User: The target is a DUF6979 family protein from Chromobacterium.

Target sequence: MQQSRLEAIELYKTGTPLPEAWHLAAIKIFSQKQQASIEKGCPKSAFLGLASAGKIKGIPKGNYTKSEDNKNYALTALEIITNNPLLASDAKLLWKLVMNGVEKSHNQQMDVVITLWNAKKFSHQ

Starting nanobody sequence: QVQLVESGGGLVQPGGSLRLSCAASGFTFPINYMAWFRQAPGKEREGVSWLRIVTGSTTYVDSVKDRFTISRHNANNTVYLQMNMLKPEDTAIYYCAARNKVTFSREPEDYKYWGQGTQVTVSS

Backbone model:
Amino acid sequence: MQQSRLEAIELYKTGTPLPEAWHLAAIKIFSQKQQASIEKGCPKSAFLGLASAGKIKGIPKGNYTKSEDNKNYALTALEIITNNPLLASDAKLLWKLVMNGVEKSHNQQMDVVITLWNAKKFSHQ
Amino acid sequence: QVQLVESGGGLVQPGGSLRLSCAASGFTFPINYMAWFRQAPGKEREGVSWLRIVTGSTTYVDSVKDRFTISRHNANNTVYLQMNMLKPEDTAIYYCAARNKVTFSREPEDYKYWGQGTQVTVSS
């Protein structure tokens, strides 16, 4: 499964800046254990939102997702941990700070941001 | 259901002070920026001050820098504008506005949510 995913991504990577580019980046950045989580709707949109804003090393700025909400949550989280890196150890607290009093369920968007941060995958790191 | 409500306007003599408040309610999403704009009679609405909610970072137009201070209470979405050393040129309707995108903008067109405004009159 992992090998055939890598092969399919390699086929899509050859010469095209399509939305599938996130698959290639996700495989490079996330462990095998994490990849199922990143393919869910909310964490996928958070990742694609960060990529769309040009925040991820090796991925050009673009329009990889239509989800404004998860893009905004991920970018806000990145701003918070840039100002206070100690928050990159607590996804639940980071989500609470991003929500700033709004009641909404966390669906692994902060886990994406924290994983990328700890792996030093953001362009400004 | 989303509301921004300004208060604290009034009549003040030149050199005086006023503190404006903006209470935000009814939001089901995080507010990313809150800002003060103003509009004098016969003029276009212009920016005054901007606040990045999550970081507390502030921006001011040059004409009010060092006289006005934007701030907020950490526990809620109430934003303040402390206006010191007021001049007749500061006379305007002051509007609170909110932006739900994370990108900064000074432009009134990029603010989706607006209060009704509060009058500030500086009488010489």

Every structure and every effect on binding here comes from computation, not experiment.

Is I31→L + K101→P in the binder a neutral change for binding?

Advisor: Yes, it is predicted to be about neutral. Position 31, in CDR1, has no stable target contact with either side chain, and position 101, in CDR3, only grazes target N72. Binder R52 gains a hydrogen bond to target T76, while binder N100 loses its backbone hydrogen bond to target N72, perhaps an even trade. The starting design remains the reference, meaning the best design so far, on which each mutant is built.

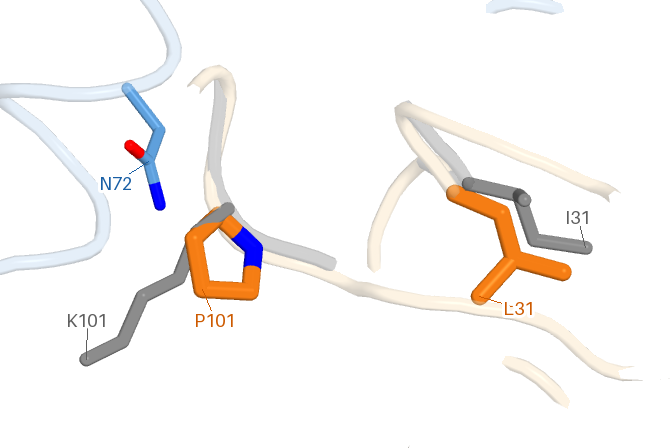
Binder I31→L + K101→P is shown with target N72, old side chains in gray, new ones in orange and the target in blue. These views use one predicted model apiece and draw its polar contacts as dashes; the text counts only contacts that most of the models share.

User: Does binding go down after F29→W + P30→F?

Advisor: Yes, predicted binding drops sharply, so neither replacement is kept. In the reference's CDR1, F29 brushes target V102 and P30 rests against target Y73 and M99. The mutant cannot be placed reliably, so its contacts are unknown. Larger rings may crowd this patch, or the loop may need proline's rigidity.

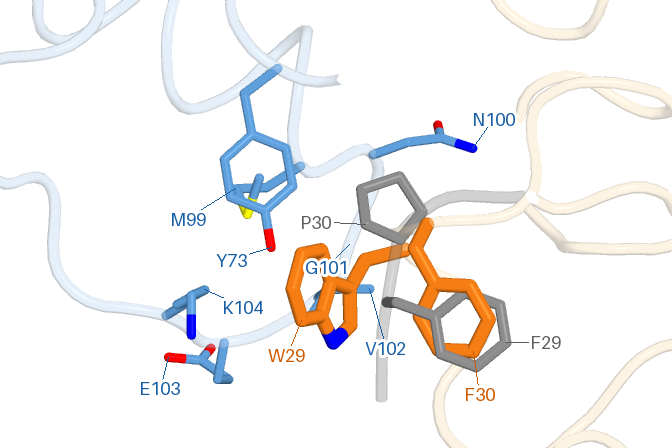
Binder F29→W + P30→F is overlaid on the reference pose near target Y73, M99 and V102.

User: How does T28→F + P30→V + V102→T bind compared with the reference?

Advisor: It is predicted to bind far more weakly, with no dependable pose, and is dropped. Binder T28 only skims target V102 in the reference, but P30 sits on target Y73 and M99, and the binder's own V102, in CDR3, lies against target N72 and L75. Losing the proline ring or putting a hydroxyl beside leucine could each be costly.

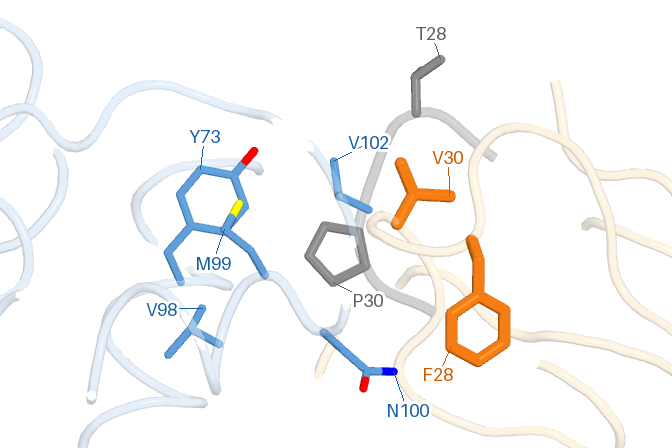
Binder T28→F + P30→V is overlaid on the reference pose near target Y73, M99 and V102.

User: Is F27→Y + R52→N neutral?

Advisor: Yes, modelled binding is about level, and the reference stands. In CDR2, R52's salt bridge to target E79 becomes a hydrogen bond from N52. In CDR1, Y27 settles against target V102, which F27 hardly reaches. Binder K101 gains a salt bridge to target E68, and binder N32 a hydrogen bond to target N72, while binder V102 swaps its packing on N72 for a backbone hydrogen bond. These gains may offset the lost charge pair.

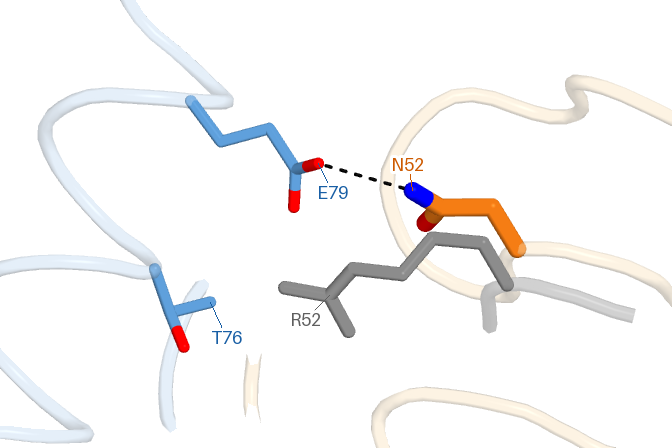
Binder R52→N is shown with target T76 and E79.

User: Does binding fall with T28→F + P30→F + I53→Q?

Advisor: Yes, the predicted loss is large, and the mutant is discarded without a credible pose. In the reference, binder T28 and CDR2's I53 make only glancing contact with target V102 and N100, respectively. P30, seated on target Y73 and M99, is again the likeliest source of trouble, though it is not changed alone.

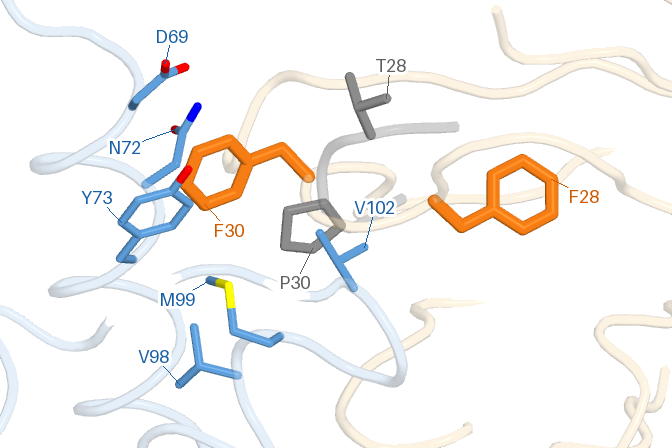
Binder T28→F + P30→F is superimposed on the reference pose beside target Y73, M99 and V102.

User: Describe how F29→Y + P30→V compares with the reference.

Advisor: It is expected to bind much more weakly and is not kept. No trustworthy pose shows what replaces F29's light contact with target V102 or P30's packing on target Y73 and M99. Valine is close to proline in size, so bulk at position 30 seems an incomplete explanation. Proline's constraint on the backbone may matter too.

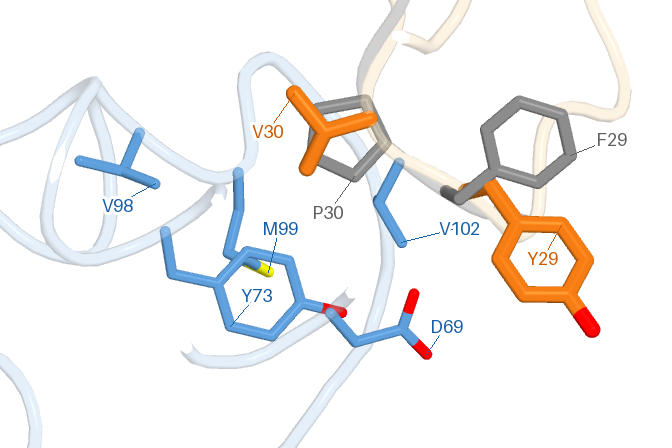
Binder F29→Y + P30→V is shown with target D69, Y73, M99 and V102.

User: Does F27→Y + R52→G leave binding unchanged?

Advisor: No, it is predicted to be highly detrimental, leaving the pose uncertain and the reference in place. Y27, beside target V102, is tolerated when paired with N52, so the difference points to glycine. Arginine and asparagine both bond to target E79, whereas glycine has no side chain to offer and may also loosen CDR2.

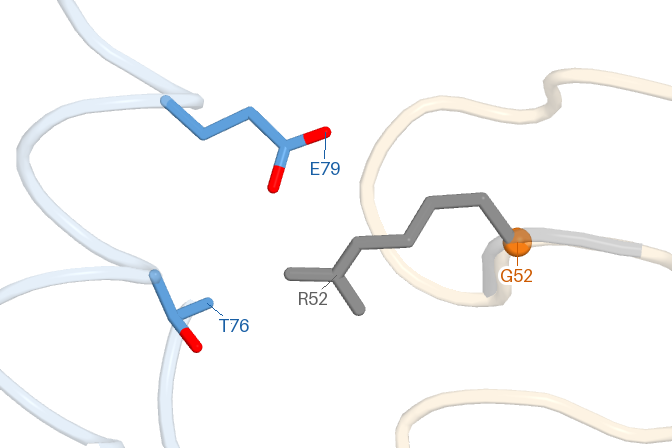
Binder R52→G is overlaid on the reference pose near target T76 and E79.

User: Does binding go down after F27→Y + T28→I?

Advisor: Yes, computed binding goes down, so the pair is dropped. Both CDR1 positions merely brush target V102, before and after. Binder N100 loses its backbone hydrogen bond to target N72, but the first mutant loses it without a net penalty, so the contacts do not fully explain this.

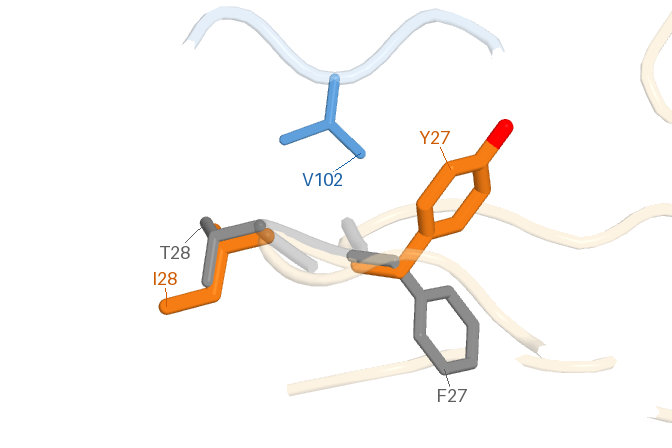
Binder F27→Y + T28→I is shown with target V102.

User: How does T55→N + N100→F compare?

Advisor: It is predicted to bind more tightly and becomes the reference. In CDR2, T55 simply leans on target E79, whereas N55 hydrogen-bonds to it, an amide being a natural partner for a carboxylate. Binder F100, in CDR3, keeps the backbone hydrogen bond to target N72. Binder F29 also gains packing on target D69, and binder V54 on target E79. Either replacement could be responsible.

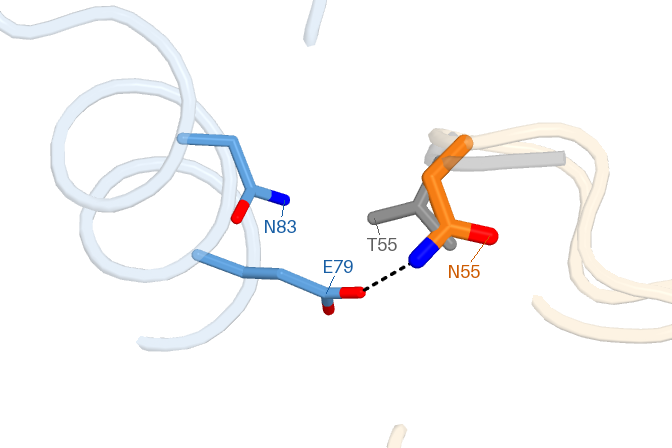
Binder T55→N is shown with target E79 and N83.

User: Is V54→E + N55→L a neutral change?

Advisor: No, it is strongly detrimental in the predictions and is rejected, with no reliable pose. In the reference, V54 nestles against target T76, E79 and I80, and N55 bonds to E79. Glutamate would bring a negative charge beside E79, and leucine's side chain cannot hydrogen-bond, so both plausibly hurt.

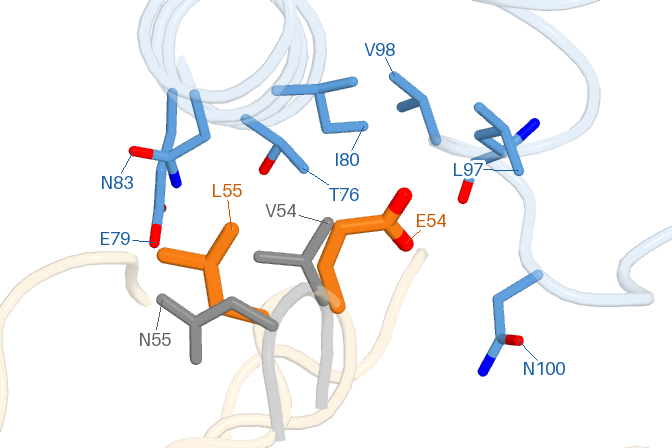
Binder V54→E + N55→L is laid over the reference pose near target T76, E79 and I80.

User: Does binding weaken with F29→R + N55→Y?

Advisor: No, predicted binding stays about level, and the reference is unchanged. R29 turns packing on target D69 into a salt bridge. Y55 gives up the hydrogen bond to target E79, instead lying across target E79, I80 and N83 and bonding to I80's backbone. Binder V54 loses its packing on E79. The gains and losses appear to cancel.

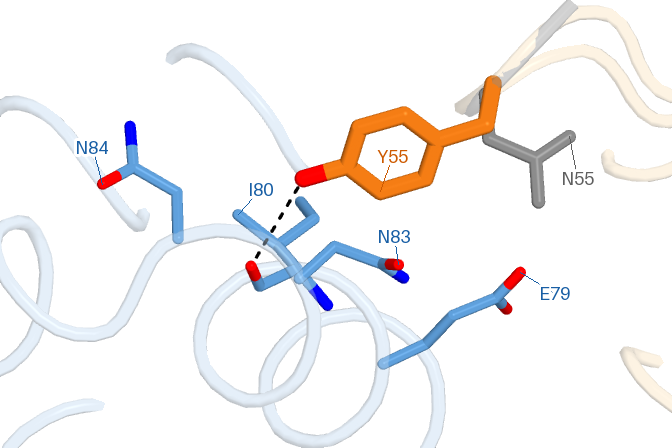
Binder N55→Y is shown with target E79, I80 and N83.

User: Describe how P30→L + R52→D + K101→R binds relative to the reference.

Advisor: Modelled binding is far weaker, no convincing pose emerges, and nothing carries forward. The reference's P30 fits against target Y73, V98 and M99, R52 pairs with target E79, and K101 just reaches target E68 and N72. Losing proline and facing E79 with another acid are both likely liabilities.

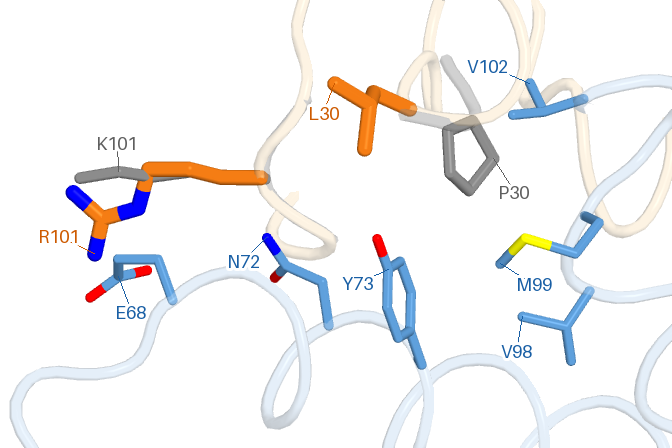
Binder P30→L + K101→R is overlaid on the reference pose near target E68, N72, Y73 and M99.

User: Is T28→I + V54→T neutral for binding?

Advisor: No, it is predicted to be very detrimental and is set aside. T28 grazes target V102 and K104, and I28 only the former. T54 gains a hydrogen bond to target E79 but loses valine's packing on target T76, E79 and I80. Binder F100 also loses its backbone bond to target N72. A polar contact may be a poor substitute for that packing, although I28 appears in an earlier unfavorable mutant too.

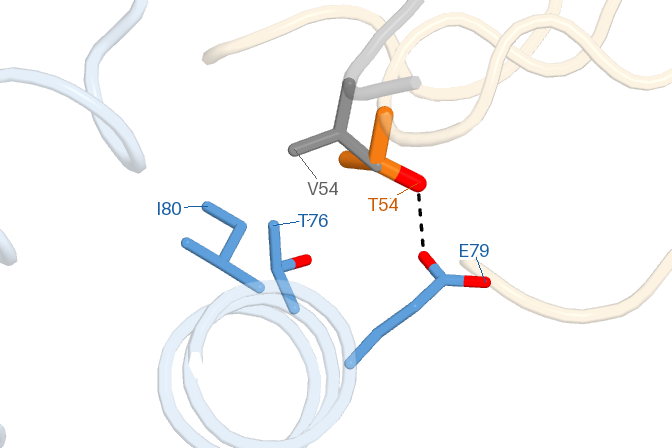
Binder V54→T is shown with target T76, E79 and I80.

User: Does binding drop after F29→S + S57→K + K101→E?

Advisor: No, predicted binding rises instead, making this the reference. S29 trades packing on target D69 for a hydrogen bond to target Y73, and binder F27 and P30 now press on target V102, perhaps because serine leaves more room. Position 57, in CDR2, has no lasting contact either way. The gain comes even though E101 sits near the like-charged target E68 and binder V54 loses its packing on target E79. No replacement can be credited alone.

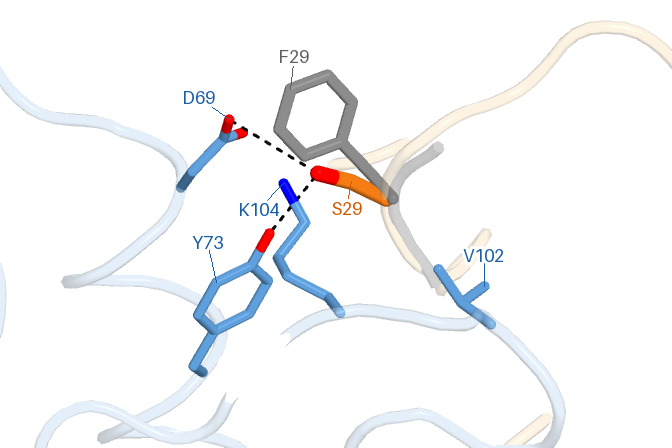
Binder F29→S is shown with target D69, Y73 and V102.

User: How does N32→A + Y111→W bind compared with that reference?

Advisor: It is expected to bind more tightly, and both replacements are kept. In CDR1, N32 lightly touches target N72 and T76, while A32 has no persistent contact, nor does CDR3 position 111 before or after. Binder R52 gains a hydrogen bond to target T76. The benefit may be indirect, through loop shape, but the contacts leave the cause open.

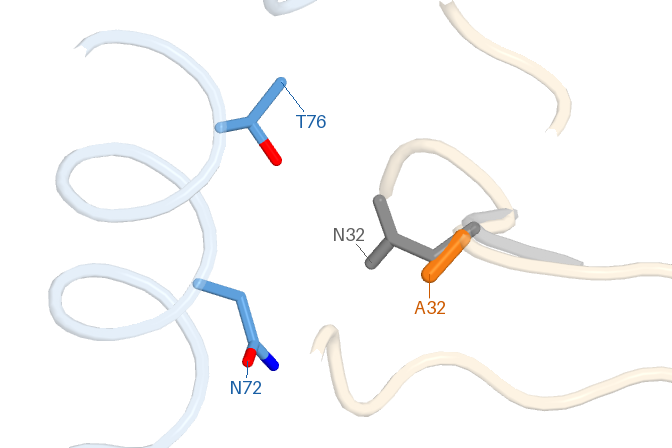
Binder N32→A is shown with target N72 and T76.

User: Which design is best overall, and what does this target want from a binder?

Advisor: The best carries F29→S + N32→A + T55→N + S57→K + N100→F + K101→E + Y111→W. It is predicted to bind far better than the start, with a confidently modelled interface.

Final sequence: QVQLVESGGGLVQPGGSLRLSCAASGFTSPIAYMAWFRQAPGKEREGVSWLRIVNGKTTYVDSVKDRFTISRHNANNTVYLQMNMLKPEDTAIYYCAARFEVTFSREPEDWKYWGQGTQVTVSS

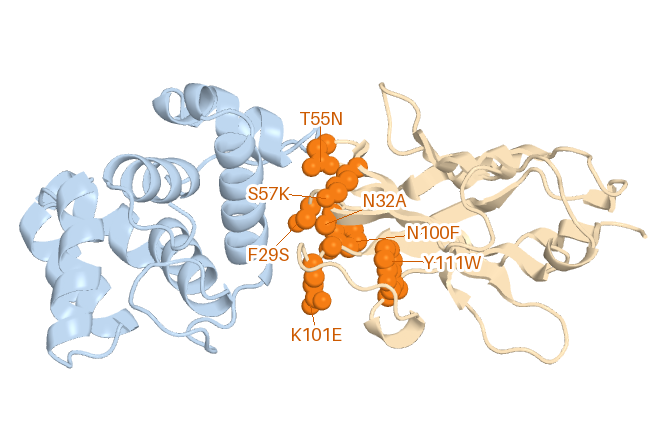
The whole final complex shows the target in pale blue and the binder in pale orange, with side chains that differ from the start as orange spheres.

In CDR1, the predictions favor proline at 30 against target Y73, M99 and V102, supported by an aromatic ring at 27 on target V102. Position 29 is more permissive, with a small hydrogen-bonding serine facing target Y73 in the best design.

In CDR2, they favor hydrogen-bond donors around target E79, namely arginine at 52 and asparagine at 55, with nonpolar valine at 54 against target T76 and I80. Binder N52 and Y55 are each tolerated in the combinations tried. In CDR3, binder F100 and V102 hold target N72 through backbone hydrogen bonds, and that valine also rests on target N72 and L75.

The predictions argue against replacing binder P30, and against glycine or an acid at 52, polar side chains at 54, or bulky hydrophobic ones at 28. Because every mutant combines replacements, these preferences for single positions remain inferences.